Changes to a minibinder against a bacterial ArsR-type protein

The target was a bacterial HTH arsR-type domain-containing protein.

Target sequence: MLAAVGHTQRLRIIGELAEGRVHVSELARRLELSRPLLYMHLGRLEKAGLVTGTLELSPDGKAMKYFELMPFELVINLDVVLGALREDEDGVAGGKQTRT

Starting binder: QFFSYPGVSAKFSEEQLNNAEFLEVMPELIFTIIEILEEEARKNGASPELLQVIKSLKILRKELATLGKKARARNAREAAARKGGKGHHHHHHH

Backbone model:
Amino acid sequence: MLAAVGHTQRLRIIGELAEGRVHVSELARRLELSRPLLYMHLGRLEKAGLVTGTLELSPDGKAMKYFELMPFELVINLDVVLGALREDEDGVAGGKQTRT
Amino acid sequence: QFFSYPGVSAKFSEEQLNNAEFLEVMPELIFTIIEILEEEARKNGASPELLQVIKSLKILRKELATLGKKARARNAREAAARKGGKGHHHHHHH
Repeated sequence: MLAAVGHTQRLRIIGELAEGRVHVSELARRLELSRPLLYMHLGRLEKAGLVTGTLELSPDGKAMKYFELMPFELVINLDVVLGALREDEDGVAGGKQTRT
Repeated sequence: QFFSYPGVSAKFSEEQLNNAEFLEVMPELIFTIIEILEEEARKNGASPELLQVIKSLKILRKELATLGKKARARNAREAAARKGGKGHHHHHHH
């Protein structure tokens, strides 16, 4: 198992959380990760201050864990990435979502 | 704190930039993004703009990695000064 695979999975986790907080079971389902593996990645991200977990009780008393992205910003201008050298018509750039 | 380069900008809090784990994880994530963009450049052709974004990301990654190296070195000196035993720099080399 390569460290590069772990970096990719953590990037995917950040991508899923960019849309809003997510219940851990749903996150595992979306990413097709086992719960133990997902928790290992989330633990690293949480120690890094990139995500935070919140424990909430479901109506039946089970603890439900949600994760959300901590505030930070990394912006890549997709107009530039898409070969938009001539996109300097000025107002065309922008509106792209941040990705890490 | 702001980092600004052609085609790339980033904003990280003071708390994040003082967090040694952040300074290890964020450069790893940026490296992964660079690899993805380099693959796209290889498969679909590299515009000058895409190459500039890649260059900017490499600079950002290097700056964050440098901050991380400084933070780890400082932590190791503090640990050694507390007589917390030996800092074991286990590694294959000699």

All structures and outcomes here were predicted by computation, and none came from an assay.

Trial 1. The binder with lysine in place of Glu28 and isoleucine in place of Leu29 looked far worse in the predictions than the starting design, which remained the current lead. Glu28 had hydrogen-bonded to the target's His7 and formed salt bridges with its Arg10 and Arg44, whereas lysine put a positive charge beside Arg44. Residue 29 shifted from the target's Arg10 and Leu11 to its Ile14. Charge repulsion seemed a likely cause, though the changes were not separated.

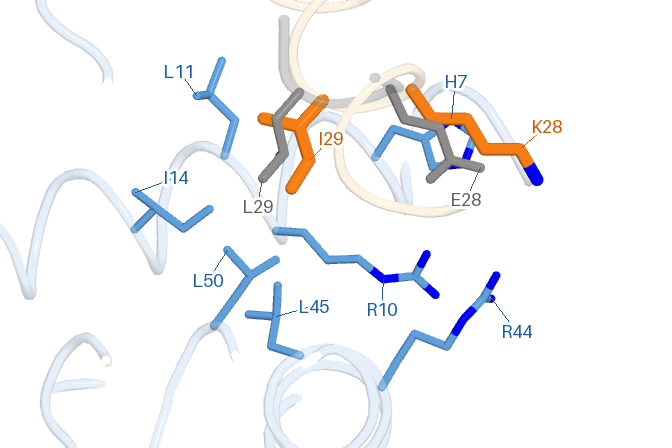
Lysine in place of Glu28 and isoleucine in place of Leu29, with old side chains gray, new ones orange, and target residues including Arg10, Ile14 and Arg44 blue. Each close-up shows one of several predicted models, with close polar atoms joined by dashes; the discussion ignores those that don't recur across predictions.

Trial 2. With proline in place of Lys11 and tryptophan in place of Phe12, predicted affinity went down. Lys11 had paired backbone to backbone with the target's Glu73, and proline, which has no amide hydrogen, lost that bond between strands. Tryptophan lay against the target's Glu73 and Leu74 instead of its Phe72, and a new hydrogen bond to the Glu73 backbone apparently did not compensate.

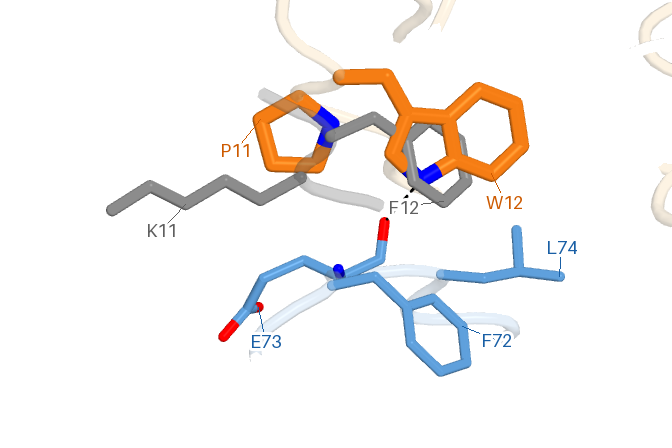
Proline in place of Lys11 and tryptophan in place of Phe12, with target Phe72, Glu73 and Leu74.

Trial 3. With valine in place of both Leu57 and Leu60, the binder's modelled hold on the target loosened. These leucines in the third helix had only grazed the target's Ile76 and Leu74, respectively. Val57 settled against Ile76, while Val60 made no lasting contact. Valine's poor fit to helices may also have mattered.

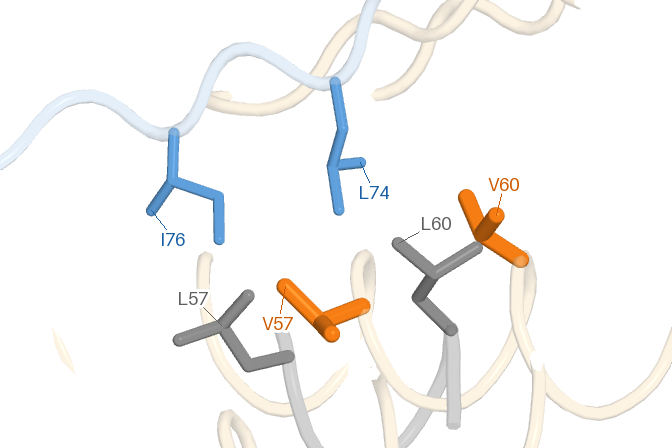
Valine in place of Leu57 and Leu60, with target Leu74 and Ile76.

Trial 4. According to the model, isoleucine in place of Gly7, arginine in place of Lys11 and valine in place of Phe12 probably impaired recognition severely. Gly7 and Lys11 had made backbone hydrogen bonds with the target's Asn77 and Glu73, and Phe12 had rested on its Phe72. The variant could not be placed reliably, so its contacts were unknown.

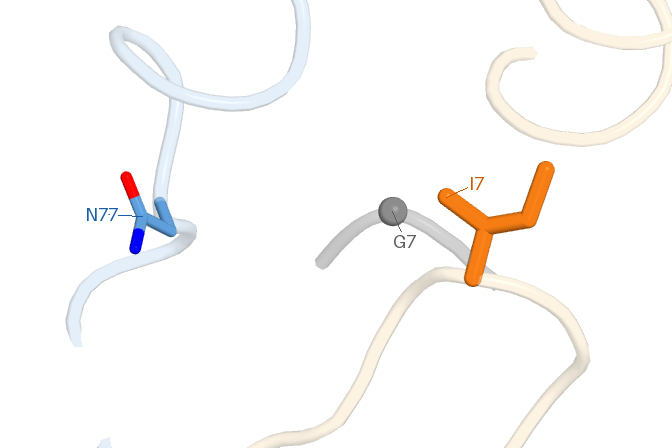
Isoleucine in place of Gly7, with target Asn77.

Trial 5. Next came glutamate in place of Gln16 and isoleucine in place of Glu28; relative to the current lead, predicted binding deteriorated sharply. Gln16 had hydrogen-bonded to the backbone of the target's Pro71. No trustworthy arrangement emerged, but chemistry suggested that glutamate could not donate that bond, nor could isoleucine pair with the target's arginines.

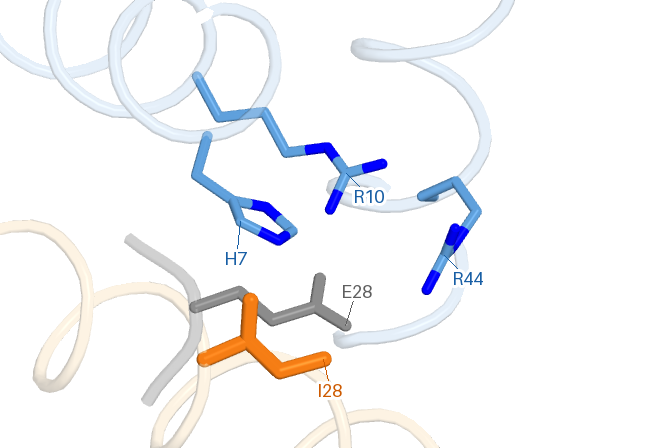
Isoleucine in place of Glu28, with target His7, Arg10 and Arg44.

Trial 6. The variant with tyrosine in place of Asn19, aspartate in place of Glu28 and phenylalanine in place of Glu49 was predicted to be a much worse binder than the current lead. Asn19 had bonded to the backbone of the target's Lys47, and Glu49 had lain against its Val80 and Leu85. Aspartate kept the charge of Glu28 with less reach, but without a dependable structure the cause remained open.

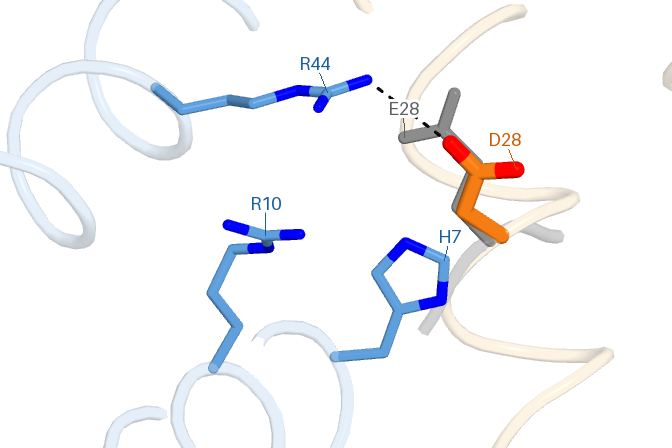
Aspartate in place of Glu28, with target His7, Arg10 and Arg44.

Trial 7. For methionine in place of Gln16 and aspartate in place of Glu21, predicted affinity went up, and this variant became the current lead. In the first helix, residue 16 traded its hydrogen bond to the target's Pro71 for packing against Met70 and Phe72. Residue 21 lost its salt bridge to the target's Arg44 but stayed against Lys47 and Ala48. The added nonpolar contact plausibly drove the gain, though neither change was tried alone.

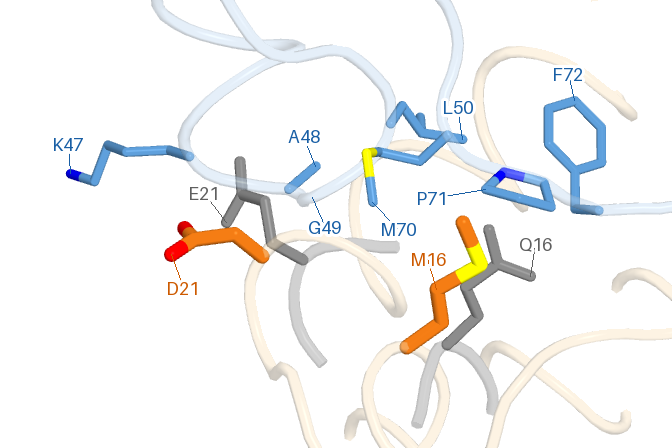
Methionine in place of Gln16 and aspartate in place of Glu21, with target Lys47, Ala48, Met70, Pro71 and Phe72.

Trial 8. With arginine in place of Lys11 and methionine in place of Ile36, the computed hold was essentially unchanged, and neither change was kept. Arginine preserved the backbone bond to the target's Glu73 and added a salt bridge to it. Residue 36 left the target's Ala93 and only brushed its Leu11. The extra charge pair thus brought no evident net benefit.

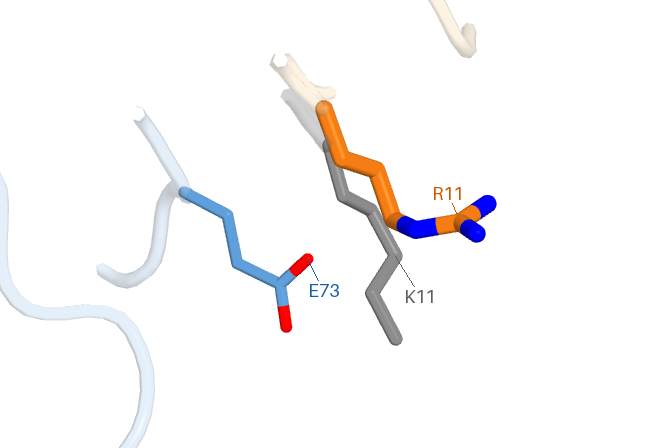
Arginine in place of Lys11, with target Glu73.

Trial 9. In the model, isoleucine in place of Phe12 and leucine in place of Ile36 probably did great harm to recognition. Ile12 lost the contact with the target's Phe72, and Leu36 exchanged the target's Ala93 for a faint touch on Leu11. The binder's Val53 also came away from the target's Ile76 and Leu78. Since a similar shift at position 36 had been tolerated in trial 8, the missing aromatic ring was the likelier cause.

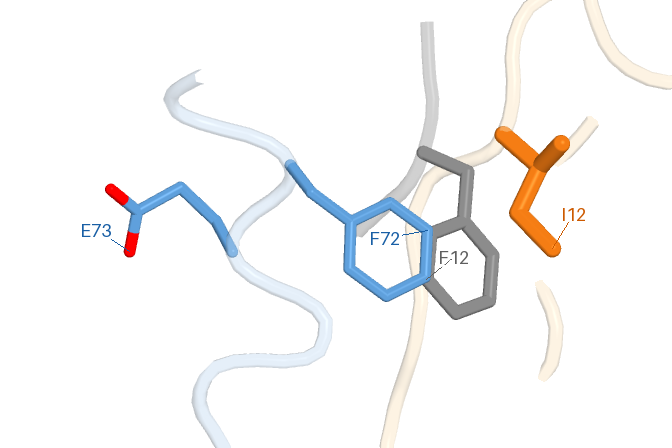
Isoleucine in place of Phe12, with target Phe72 and Glu73.

Trial 10. This trial put threonine in place of Ser9, methionine in place of Glu28 and valine in place of Ile36; predicted binding deteriorated. Thr9 retained the backbone bond to the target's Val75. Met28 still lay against the target's His7 but lacked the hydrogen bond and salt bridges of glutamate, a plausible cost. Val36 lost touch with the target, and the binder's Val53 left the target's Leu78.

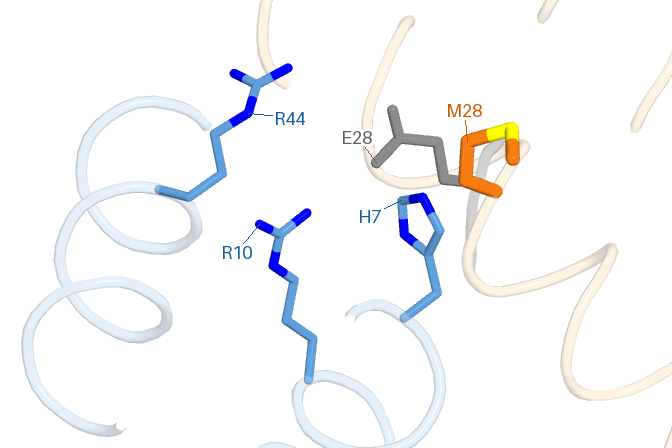
Methionine in place of Glu28, with target His7, Arg10 and Arg44.

Trial 11. The variant with threonine in place of Ser9, alanine in place of Phe22 and leucine in place of Ile30 looked, as modelled, far weaker than the current lead. Positions 9 and 30 kept their contacts. Phe22 had covered the target's Ala48 and Leu50, whereas alanine reached only Ala48. The binder's Met16 moved from the target's Met70 to Leu50, perhaps filling the gap, and its Glu28 lost the salt bridge to the target's Arg10.

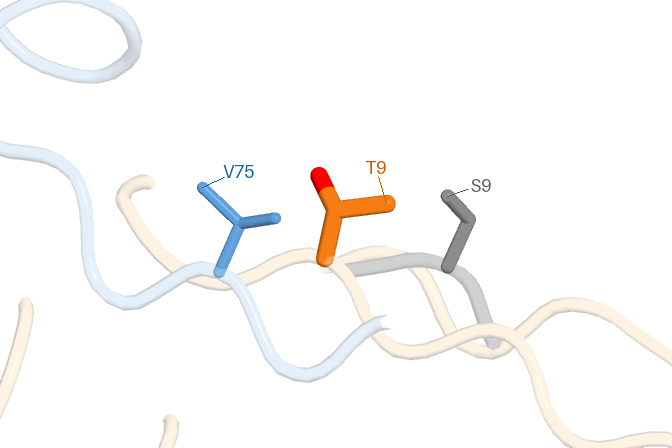
Threonine in place of Ser9, with target Val75.

Trial 12. With isoleucine in place of Lys11, tyrosine in place of Phe12 and glutamate in place of Ile33, predicted affinity fell steeply. Both strand residues kept their partners. Residue 33 moved from the target's Leu11 to its Ile76, and the binder's Met16 lost the target's Met70. A charge among nonpolar side chains may have been costly, although the strand changes could not be cleared.

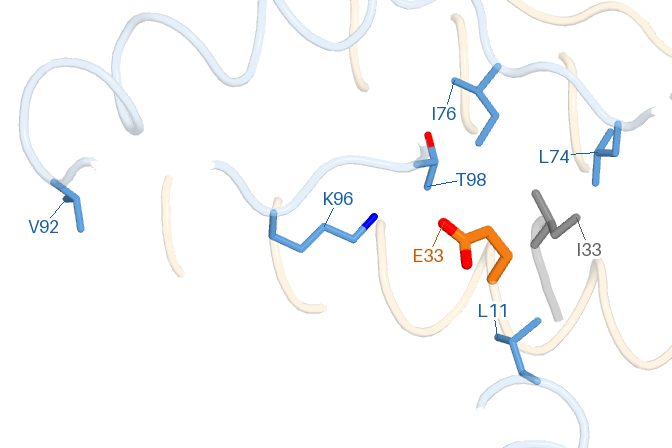
Glutamate in place of Ile33, with target Leu11, Leu74 and Ile76.

Trial 13. With tyrosine in place of Phe22 and valine in place of both Met26 and Leu37, the modelled hold loosened greatly. Phe22 had sat on the target's Ala48 and Leu50, and Met26 on its Phe72, while Leu37 had no regular partner. The variant's position was uncertain, so a buried hydroxyl or a weakened second helix could only be conjectured.

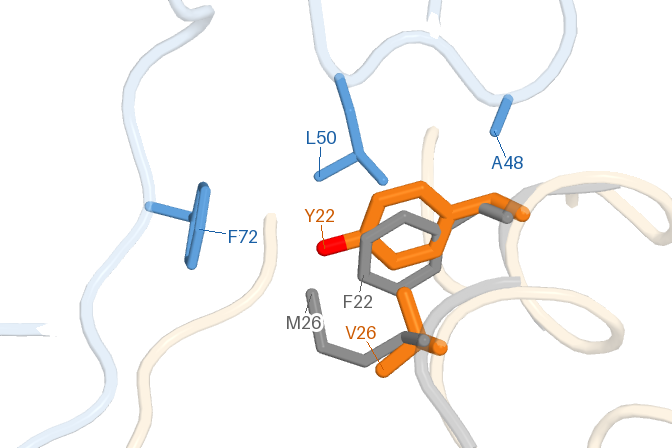
Tyrosine in place of Phe22 and valine in place of Met26, laid onto the earlier design's pose, with target Ala48, Leu50 and Phe72.

Trial 14. By the model's account, aspartate in place of Glu49 and phenylalanine in place of Leu50 probably left recognition intact, and the current lead stood. In that design, Glu49 sat near the like charge of the target's Asp79, and Leu50 skimmed its Leu78. Asp49 only grazed the target's Val80, and Phe50 found no stable partner, suggesting that this part of the third helix contributed little.

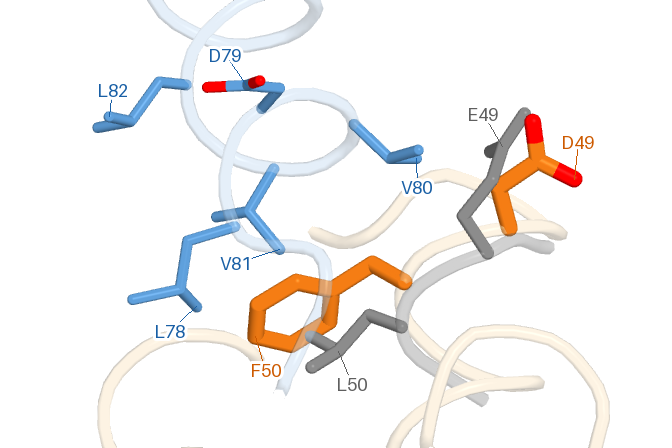
Aspartate in place of Glu49 and phenylalanine in place of Leu50, with target Leu78, Asp79 and Val80.

Trial 15. Next was tryptophan in place of both Asp21 and Leu60; against the current lead, computed binding deteriorated badly. Trp21 stayed on the target's Lys47 and Ala48, and Trp60 made fuller contact with its Leu74. However, the binder's Met26 and Val53 lost the target's Phe72 and Leu78, respectively. The bulky rings may have disturbed the fit elsewhere.

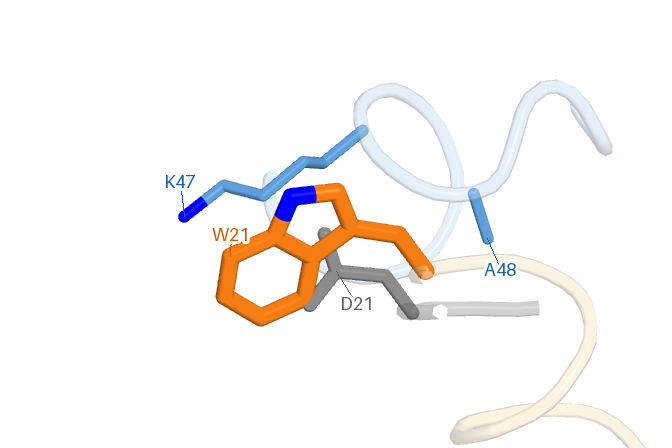
Tryptophan in place of Asp21, with target Lys47 and Ala48.

Trial 16. For arginine in place of Lys11, valine in place of Thr32 and lysine in place of Leu37, predicted affinity rose, and the variant became the current lead. Arg11 again formed a salt bridge with the target's Glu73, and Lys37 just reached its Ile76. Like threonine, Val32 met the target's His7, Thr8 and Leu11, but a methyl replacing a hydroxyl may have suited Leu11 better. Trial 8 argued against arginine as the sole cause, but no change was isolated.

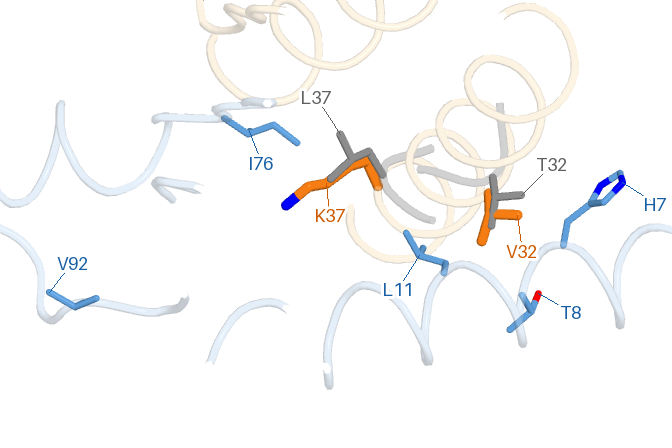
Valine in place of Thr32 and lysine in place of Leu37, with target His7, Thr8, Leu11 and Ile76.

Trial 17. With phenylalanine in place of both Glu24 and Leu29, and methionine in place of Glu28, the predicted hold became far looser. Both glutamates had formed salt bridges with the target's Arg44, and these disappeared. Phe29 kept the target's Arg10, Leu11 and Ile14 and also reached its Leu45 and Leu50. The broader packing either failed to repay the lost charge pairs or itself crowded the site.

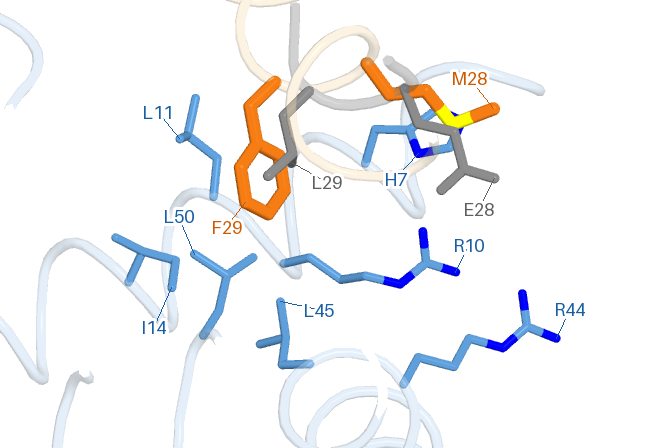
Methionine in place of Glu28 and phenylalanine in place of Leu29, with target His7, Leu11, Arg44, Leu45 and Leu50.

Trial 18. The variant with methionine in place of Ile36 and aspartate in place of His91 looked neither better nor worse in the predictions than the current lead, and was not carried forward. Either side chain at position 36 only brushed the target's Leu11, and residue 91, in the binder's tail, had no persistent contact before or after.

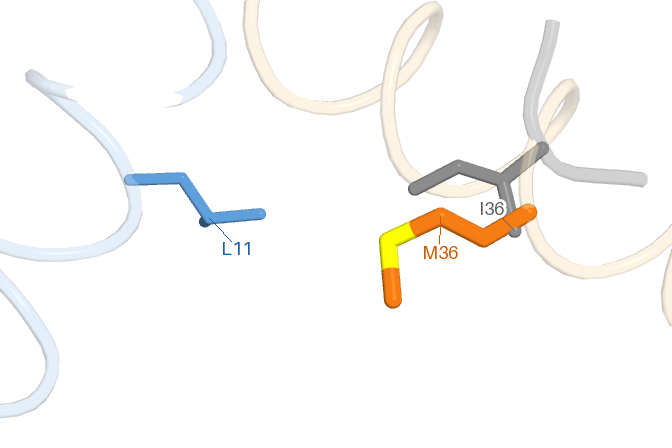
Methionine in place of Ile36, with target Leu11.

Trial 19. Per the model, valine in place of Phe12 and methionine in place of Glu28 probably impaired recognition greatly. Val12 no longer reached the target's Phe72, and Met28 kept the target's His7 but lost the salt bridge to Arg44. The binder's Met16, Val25 and Val53 also lost contact with the target's Met70, Arg44 and Ile76, respectively, suggesting that the disturbance spread across the interface.

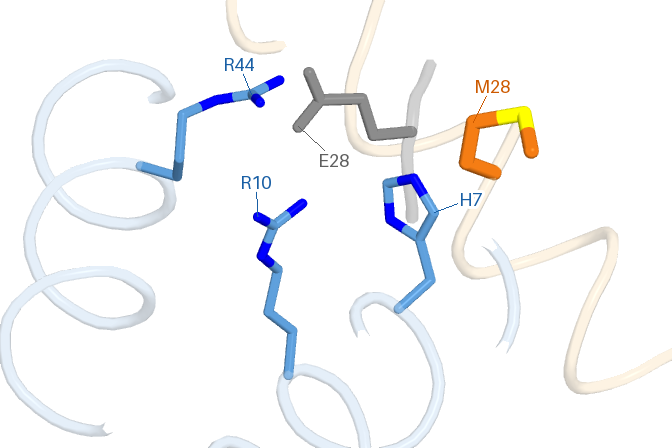
Methionine in place of Glu28, with target His7, Arg10 and Arg44.

The best design overall came from trial 16 and was predicted to bind far better than the start, with a confidently modelled interface. It carried Met16 and Asp21 from trial 7, together with Arg11, Val32 and Lys37.

Final binder: QFFSYPGVSARFSEEMLNNADFLEVMPELIFVIIEIKEEEARKNGASPELLQVIKSLKILRKELATLGKKARARNAREAAARKGGKGHHHHHHH

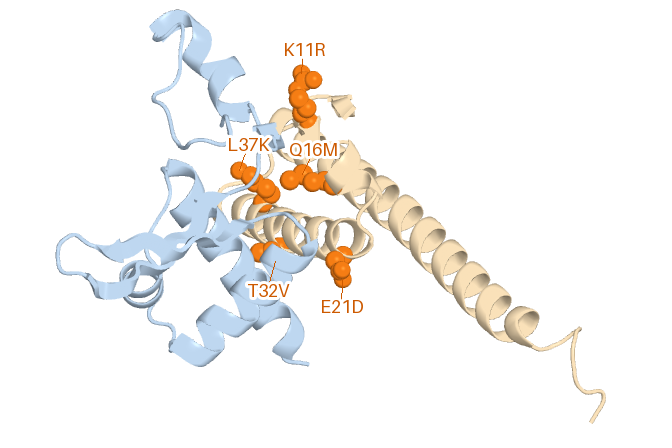
The whole final complex, with the target pale blue, the binder pale orange and the side chains that differ from the start as orange spheres.

The predictions favored a binder whose backbone at positions 7, 9 and 11 paired with the target's Asn77, Val75 and Glu73. Around the target's Phe72, they favored phenylalanine at binder position 12 and methionines at 16 and 26. In the second helix, they favored nonpolar side chains: Phe22 and Val25 against the target's Ala48 and Leu50, and Leu29, Val32 and Ile33 around its Leu11. They also favored glutamates at binder positions 24 and 28, facing the target's Arg44. Every variant that replaced Phe12 or Glu28 fared worse, although always alongside other changes.

With the same caution about combined changes, the predictions favored avoiding proline in the binder's pairing strand, a positive or nonpolar residue at 28, a small side chain at 22, a charge at 33, valines at 57 and 60, and tryptophans at 21 and 60. They left more freedom at binder positions 36, 49, 50 and 91, provided the strand pairing, the nonpolar packing and the salt bridges to the target's Arg44 stayed in place.